Target, human lysosomal thioesterase PPT2: SYKPVIVVHGLFDSSYSFRHLLEYINETHPGTVVTVLDLFDGRESLRPLWEQVQGFREAVVPIMAKAPQGVHLICYSQGGLVCRALLSVMDDHNVDSFISLSSPQMGQYGDTDYLKWLFPTSMRSNLYRICYSPWGQEFSICNYWHDPHHDDLYLNASSFLALINGERDHPNATVWRKNFLRVGHLVLIGGPDDGVITPWQSSFFGFYDANETVLEMEEQLVYLRDSFGLKTLLARGAIVRCPMAGISHTAWHSNRTLYETCIEPWLS

Starting antibody Fv, numbered sequentially along each chain: VH: QVQLVQSGAEVKKPGSSVKVSCKASGGTFTDYAISWVRQAPGQGLEYLGYIIPIFGLANYNEKFKGRVTITADKSTSTAYMELSSLRSEDTAVYYCARDLGYDFWSGYFDYWGQGTMVTVSS VL: DVVMTQSPLSLPVTLGQPASISCRSSQSLVYRDGNTYLYWFQQRPGQSPRRLIYKVSNRDSGVPDRFSGSGSGTDFTLKISRVEAEDVGVYYCMQGTHKPYTFGQGTKLEIK

The predicted pose of the binder on its target:
């Protein structure tokens, strides 16, 4: 029998968005128990990410307890950050495959579809004025906003991303790294035509330097210092990179070729 | 230079609602939060909540038990505060203020509106 | 809610003399970014509040240099080195570190 699969959705999202993914899993892995967590959907996805992590932790504990041989996580967009933090704070998780589906793992520096709908002109150069404040950090978008031109503000103000990345000192950083390293595989999925994740290489732990030149994962300080275990996982052969062109942000969970290529092989 | 201009004074009966407007000019409306503070006659200042117009989201002081609603209209650069189920103790001057938290040198409440007197009497 | 306690609540002062207002918070106001979000406001009779001091000790533009702020952690002070007639009004401290933002009770400054 196959390990249970837990699915975590993204910003302004809900469990319904994953109906096609559920169909694909049922076809290729019949009998697999798939749980799409119905928490923090819609506008509730704007609540602080640490609140979301706590809520999802409570939901996954009984699922993991029923599956002592392990579970898989499929985590979409903002949900991938929730899942990574979850794996860091749980010393007893039994996750084999952590599948990160177009998630802004190193942060976001671009106008989301939500922001574009609200404003015809780009807001990315100005959003730091809102996000890097105590009241801005009460909203999830700001928890992973990463302005490469105001890195000092990011490092001082981020209540979430800078902490889980080990970019700012935290007393739990060593324990978080140990817990995250318990994962069997880290499957990174994303692509250049996503249209929302900016830079799209954030889904692979790449990000902009101060000149907006993308530095890949292996060039990032958090990788080089092995702050939360990326270098260890790569050396262990546990990181799988599965880029795919031609897929927009809302289509990652409804593309059969993507599923068959990037997701299906990791659902043992 | 930011200016905040509020709507005029209102007289209301207990149990009704009031909606106060706050029109901002002289800046980019989406770069800051608009906060609401009230002051009962002869009393101190009391924080009600804020809205971040770029996200369309508000946070409220829990004391008001869901009676306050703060919204923003980006097209007119106007924030609104609505207080429902009015009581006589809600009689106060209601102020809007700019809350620019990212500026380490001049963050919260750097510009205030002129105030809107709301009188609740039977 | 973080309680902000001002003392004194009433402060009669002779013109030209110094004045000092204390503000104490029930919790540390140091945020994890290293900033202390403690503010001072002046409200002259019949007017809207006016910010005087931001983040403990920084004077706003147009605020006379006779006003100064100091303090750390939970204890803060606003000082007026030489009180002038125009300084009459109510002074409030406010914290912006913890939600909801809270104000002190106010200190009414009067000329003897």
């Amino acid at each position: 029998s196959y390990k249970p699969v837990i699915v975590v959705h993204g910003l302004f999202d809900s469990s319904y968005s994953f109906r096609h993914l559920l169909e694909y899993i049922n076809e290729t892995h019949p009998g697999t128990v798939v749980t799409v967590l119905d928490l923090f959907d819609g506008r509730e996805s704007l609540r602080p990410l640490w609140e979301q992590v706590q809520g999802f932790r409570e939901a996954v504990v009984p699922i993991m307890a029923k599956a002592p041989q392990g579970v898989h996580l499929i985590c979409y967009s903002q949900g991938g950050l929730v899942c990574r933090a979850l794996l860091s704070v749980m010393d007893d998780h039994n996750v084999d495959s952590f599948i990160s589906l177009s998630s802004p793992q190193m942060g976001q520096y671009g106008d989301t579809d939500y922001l574009k709908w609200l404003f015809p002109t780009s807001m990315r150069s100005n959003l730091y004025r809102i996000c890097y404040s105590p009241w801005g950090q009460e909203f999830s978008i700001c928890n992973y906003w990463h302005d490469p031109h105001h890195d000092d503000l990011y490092l001082n103000a981020s209540s979430f991303l800078a902490l889980i990345n080990g970019e700012r000192d935290h007393p739990n950083a060593t324990v978080w790294r140990k817990n995250f390293l318990r994962v069997g595989h880290l499957v990174l999925i994303g692509g250049p035509d996503d249209g929302v994740i900016t830079p799209w290489q954030s889904s692979f732990f790449g990000f902009y330097d101060a000149n907006e030149t993308v530095l890949e994962m292996e060039e990032q300080l958090v990788y080089l210092r092995d702050s939360f275990g990326l270098k260890t996982l790569l050396a262990r052969g546990a990181i799988v990179r599965c880029p795919m062109a031609g897929i927009s942000h809302t289509a990652w969970h409804s593309n059969r070729t993507l599923y068959e290529t990037c997701i299906e092989p990791w659902l043992s | 230079q930011v200016q905040l201009v509020q709507s005029g004074a209102e007289v209301k009966k207990p149990g009704s609602s009031v909606k106060v407007s706050c029109k901002a000019s002289g800046g980019t409306f989406t770069d800051y939060a608009i906060s609401w503070v009230r002051q009962a006659p002869g009393q101190g200042l009391e924080y009600l909540g804020y809205i971040i117009p770029i996200f369309g989201l508000a946070n409220y002081n829990e004391k008001f038990k869901g009676r306050v609603t703060i919204t923003a209209d980006k097209s007119t650069s106007t924030a609104y505060m609505e207080l429902s189920s009015l009581r006589s103790e809600d009689t106060a001057v209601y102020y809007c203020a700019r809350d620019l938290g990212y500026d380490f040198w001049s963050g919260y409440f750097d510009y205030w509106g002129q105030g809107t007197m709301v009188t609740v009497s039977s | 809610d973080v309680v902000m306690t001002q003392s004194p609540l009433s402060l009669p002062v002779t013109l030209g003399q110094p004045a000092s207002i204390s503000c104490r918070s029930s919790q540390s106001l140091v945020y994890r970014d290293g900033n202390t979000y403690l503010y001072w406001f002046q409200q002259r009779p019949g007017q809207s509040p006016r910010r005087l001091i931001y983040k403990v000790s920084n004077r706003d533009s147009g605020v006379p240099d006779r006003f100064s702020g100091s303090g750390s952690g939970t204890d803060f002070t606003l000082k007026i080195s030489r009180v002038e007639a125009e300084d009459v009004g109510v002074y409030y401290c406010m914290q912006g570190t913890h939600k909801p933002y809270t104000f002190g009770q106010g200190t009414k400054l009067e000329i003897k």

Every binding outcome here was judged from the interface of a predicted structure, so neither structures nor outcomes were measured.

## Mutant 1

VH N59→K + VH W105→Y + VL K99→R left predicted binding as poor as that of the starting design, which served as the first reference. Neither antibody could be placed reliably on PPT2, so there were no contacts to interpret. The swaps were dropped.

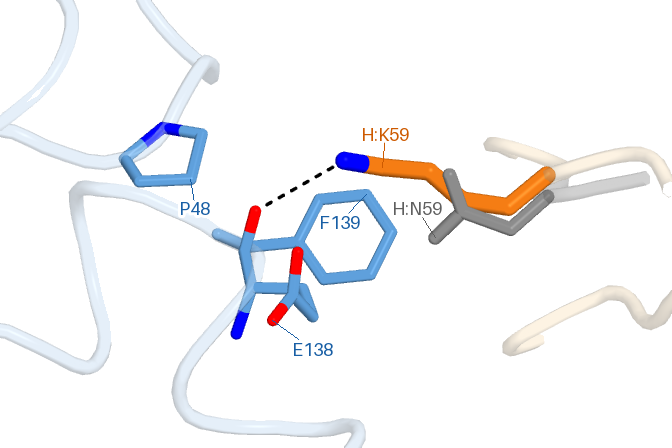
VH N59→K near target P48, E138 and F139, with the old side chain gray, the new one orange and target residues blue. Only one of the repeated predictions is pictured each time, with dashes for its possible hydrogen bonds; a bond that most other predictions lack is treated as absent in the text.

## Mutant 2

With VH T30→S + VL R32→S, predicted affinity stayed equally poor. Removing a methyl group from CDR-H1 and a positive charge from CDR-L1 left the binding mode unresolved, and the reference stood.

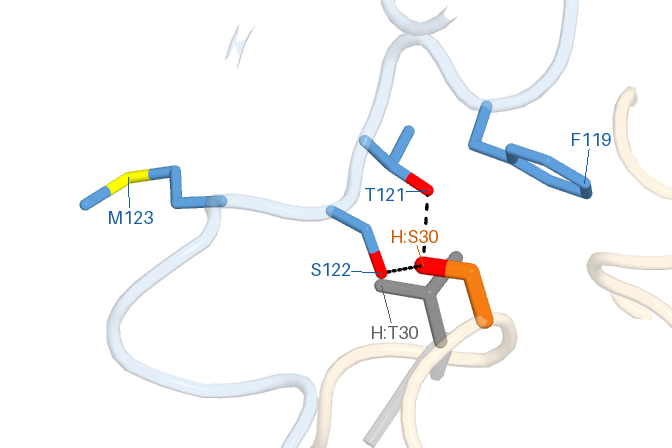
VH T30→S with target F119, T121, S122 and M123.

## Mutant 3

VH Y50→W + VH L57→I was expected to bind no better than the reference. A larger aromatic ring and a differently branched aliphatic side chain in CDR-H2 did not produce a credible complex, so neither was kept.

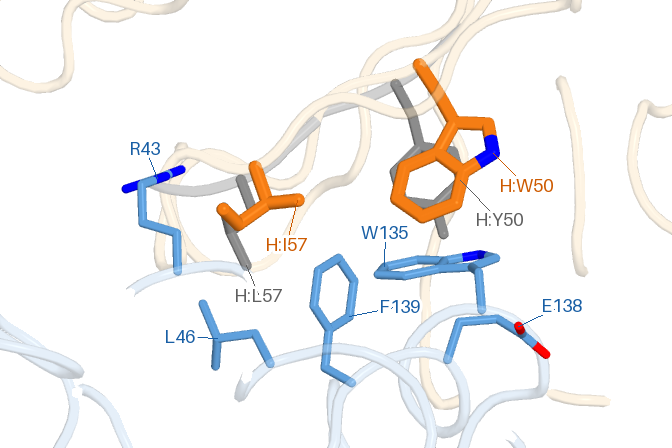
VH Y50→W + VH L57→I with target R43, L46, W135, E138 and F139.

## Mutant 4

Predicted binding remained just as poor after VH Y102→F + VH W105→Y. Both swaps traded one CDR-H3 aromatic for another, and the antibody's placement was still uncertain. The starting design remained the reference.

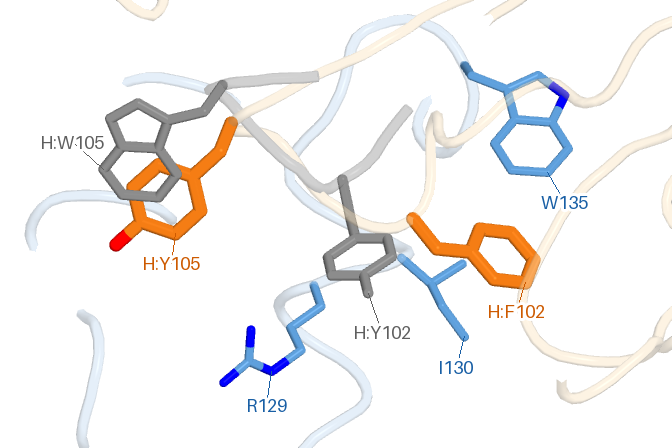
VH Y102→F + VH W105→Y near target R129, I130 and W135, with the old binder overlaid on the new pose.

## Mutant 5

VH Y50→W + VH D99→G + VH Y102→F + VL K99→R was predicted to strengthen binding greatly and became the reference. A defined interface appeared, with VH W50 against target F139, VH F102 against target F119 and VL R99 alongside target E138. The broad indole and the ring without its hydroxyl plausibly suited these nonpolar phenylalanines.

VH G99, the only swap not tried before, made no consistent contact. It may have let CDR-H3 change shape or removed an awkward charge, but its effect could not be separated from that of the combination.

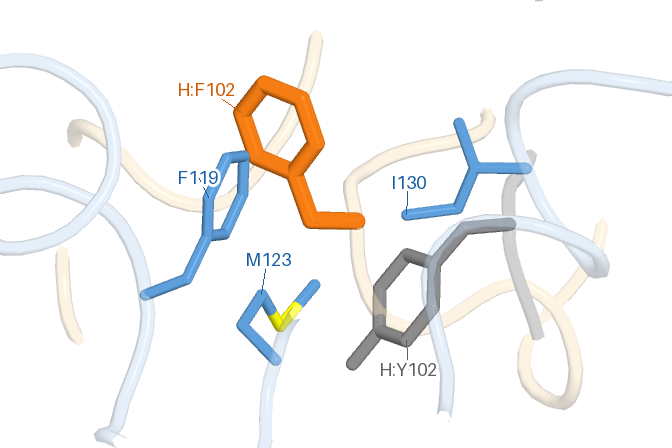
VH Y102→F near target F119, M123 and I130, with the old binder overlaid on the new pose.

## Mutant 6

Predicted affinity decreased with VH L57→I + VH N59→K + VH W105→Y, and the mutant was discarded. VH K59 formed a salt bridge with target E138, where asparagine had lacked a steady partner. However, VH I57 kept target L46 and F139 but lost R47, the VH A58 backbone lost its hydrogen bond to that arginine, and VH F55 left target F12. These losses may have outweighed the new bridge.

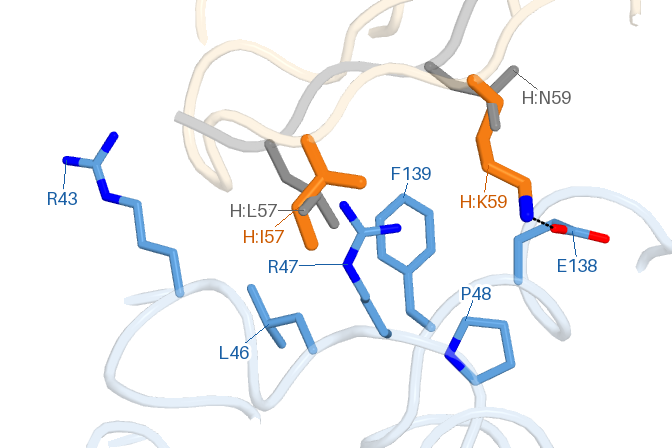
VH L57→I + VH N59→K with target R43, L46, R47, P48, E138 and F139.

## Mutant 7

VH I54→M + VH L57→I + VH W105→Y left predicted affinity about the same. VH M54 reached target P120 from a previously unengaged position, and VH I57 exchanged target R47 for R43. VH Y105 hydrogen-bonded to target R129, which tryptophan had only grazed. Meanwhile VH F104 left that arginine and VL R32 lost its hydrogen bond to the target A157 backbone. Gains and losses apparently balanced, and the reference stood.

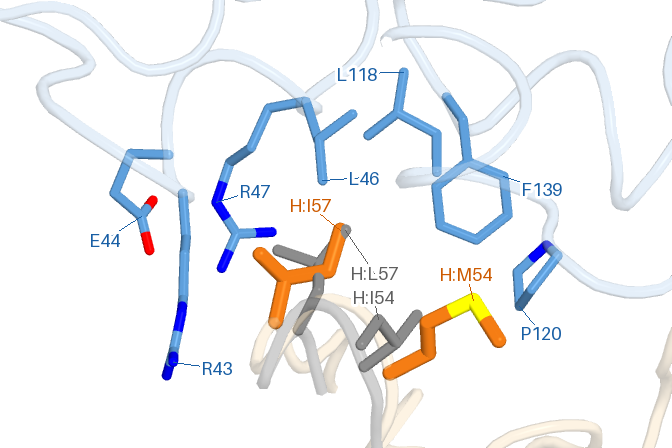
VH I54→M + VH L57→I with target R43, E44, L46, R47, L118, P120 and F139.

## Mutant 8

VH I54→M + VH L57→I + VL G96→A made little difference to predicted binding and was not carried forward. This time VH M54 lay against target W117, while VH I57 retained target L46 and R47 and gave up F139. VL A96 only brushed target P134, as glycine had, so its methyl group seemed to add little.

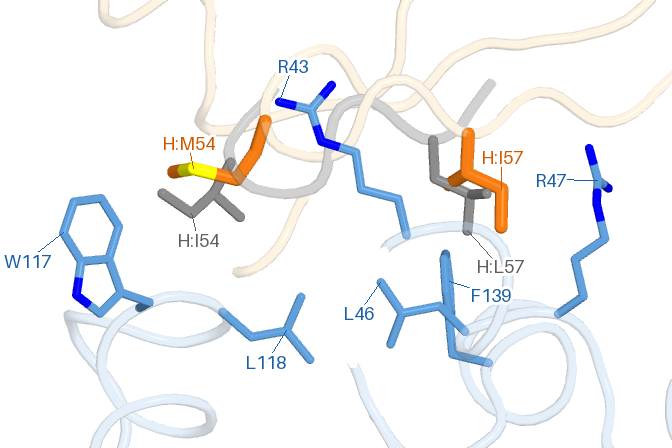
VH I54→M + VH L57→I with target R43, L46, R47, W117, L118 and F139.

## Mutant 9

VH N59→K + VH L100→P was expected to be a much stronger binder and became the reference. In place of the unengaged asparagine, VH K59 formed salt bridges with target E51 and E138. VH P100 rested on target W135, as leucine had. That tryptophan also gained packing from VH A33 and a hydrogen bond from the VH G101 backbone, and VH F102 reached target F139.

Lysine plausibly suited the acidic site while proline steadied CDR-H3. Neither swap was tested alone, and mutant 6 had shown that the lysine did not guarantee a gain.

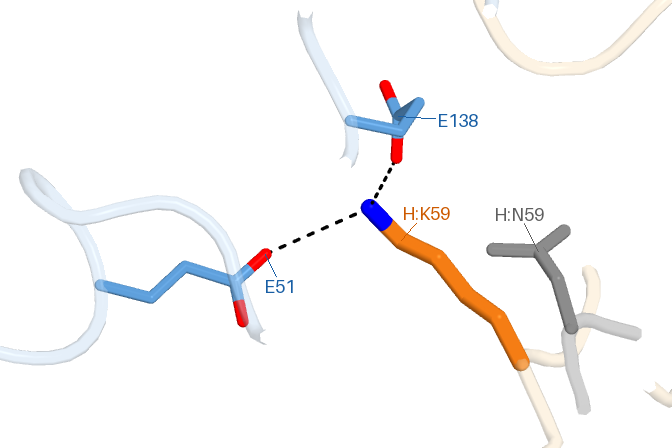
VH N59→K with target E51 and E138.

## Mutant 10

Predicted affinity was essentially unchanged by VH S106→W, which was not kept. Neither serine nor tryptophan engaged the target consistently. Elsewhere, VH D103 gained a hydrogen bond to target T121, while VH K59 lost its bridge to target E51 and VH G101 its bond to target W135. This suggested that neither lost interaction was indispensable.

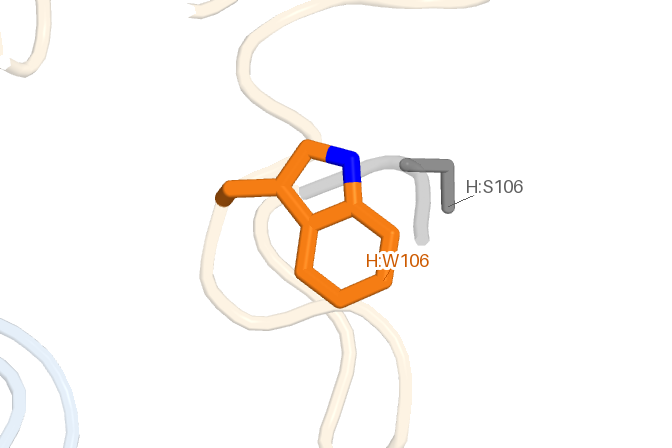
VH S106→W, with the old binder overlaid on the new pose and no target residue near enough to draw.

## Mutant 11

VH I52→S + VH K59→R was predicted to weaken binding, so the reference stayed. VH I52 had touched target W135 and F139, whereas serine reached only F139. VH R59 preserved the bridges to target E51 and E138 but brought its charge near target R47. VH I54 and VH F55 also left target W117. Reduced hydrophobic cover, charge repulsion or both could have been responsible.

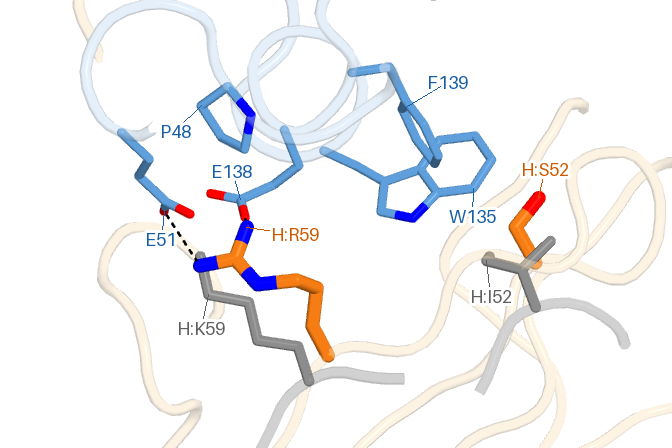
VH I52→S + VH K59→R with target P48, E51, W135, E138 and F139.

## Mutant 12

VH L57→I + VL G96→A was expected to be a weaker binder and was set aside. VH L57 had lain against target E44, R47 and F139, but isoleucine shifted to R43 and L46. VL A96, like glycine, scarcely met target P134. VH A33 lost target W135, and VH I54 and VH F55 lost target W117. The new contacts, including VH F55 on target F119, apparently did not compensate.

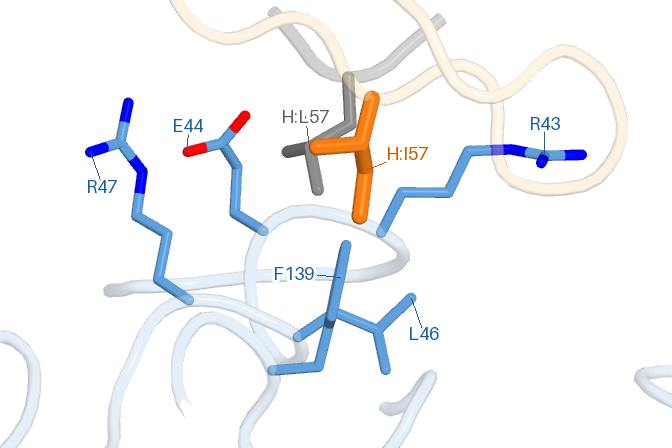
VH L57→I with target R43, E44, L46, R47 and F139.

## Mutant 13

With VH L57→I + VH D103→S + VH S106→E, predicted affinity increased slightly, and this mutant became the reference. VH D103 had only skimmed target I130, whereas serine hydrogen-bonded to target T121 and S122. VH I57 kept target F139 and traded E44 and R47 for L46. VH E106, like the serine it replaced, had no steady partner. VH F55 gained target F139 and VH F102 gained target C142, although VH K59 now sat near the like charge of target R47.

A small hydroxyl side chain fitting the target's polar loop was a plausible explanation, but no mutant isolated it.

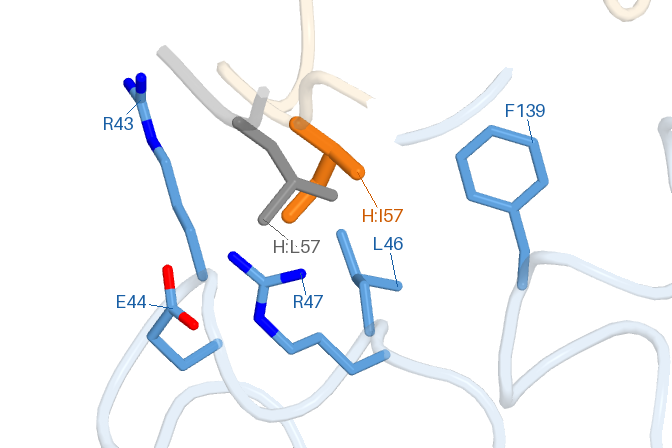
VH L57→I beside target R43, E44, L46, R47 and F139.

## Mutant 14

VH K59→N + VL Y101→L lowered predicted affinity and was rejected. VH N59 only grazed target R47 and E138, removing the like-charge pairing but also the bridges to target E51 and E138. VL L101 lost the tyrosine's faint contact with target W135. VH W50 also left that tryptophan, and VH F55 and VH I57 left target F139. Lost charge pairing and looser aromatic packing may both have contributed.

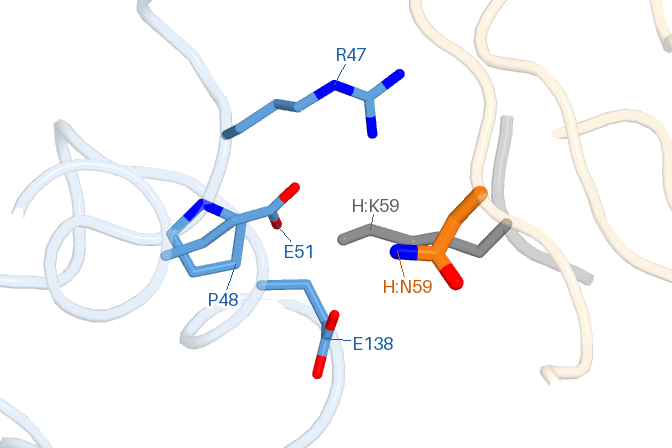
VH K59→N with target R47, P48, E51 and E138.

## The resulting design

Mutant 13 was the best overall, with a confidently modelled interface and far stronger predicted binding than the start. It carried VH Y50→W + L57→I + N59→K + D99→G + L100→P + Y102→F + D103→S + S106→E, together with VL K99→R.

Its sequence: VH: QVQLVQSGAEVKKPGSSVKVSCKASGGTFTDYAISWVRQAPGQGLEYLGWIIPIFGIAKYNEKFKGRVTITADKSTSTAYMELSSLRSEDTAVYYCARGPGFSFWEGYFDYWGQGTMVTVSS VL: DVVMTQSPLSLPVTLGQPASISCRSSQSLVYRDGNTYLYWFQQRPGQSPRRLIYKVSNRDSGVPDRFSGSGSGTDFTLKISRVEAEDVGVYYCMQGTHRPYTFGQGTKLEIK

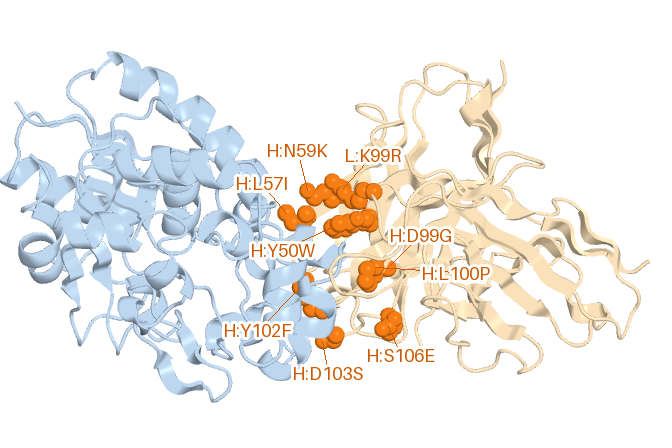
The whole final complex, with the target pale blue, the binder pale orange and side chains that differ from the start as orange spheres.

The predictions favored hydrophobic cover over target W135 and F139, supplied by aromatics at VH 50, 55 and 102 and by nonpolar VH A33, I52, I57 and P100. Glycine at VH 99 and proline at VH 100 each arrived with a large predicted gain, perhaps through loop shape, though always alongside other swaps.

Around that core, they favored positive side chains facing the target's glutamates: lysine at VH 59 for E51 and E138, and arginine at VL 99 for E138. A small hydrogen-bonding residue at VH 103 appeared to suit target T121 and S122. VH W105 covered target N126, R129 and I130, and VL Y31 and Y37 met target P134.

The predictions disfavored combinations that put serine at VH 52 with arginine at VH 59, or that removed the VH 59 charge along with the VL 101 ring. Isoleucine at VH 57 appeared in better, unchanged and worse mutants, so it offered no dependable gain. Extra bulk at VH 106 brought no predicted benefit, and new peripheral contacts did not rescue mutants that loosened the packing on target W135.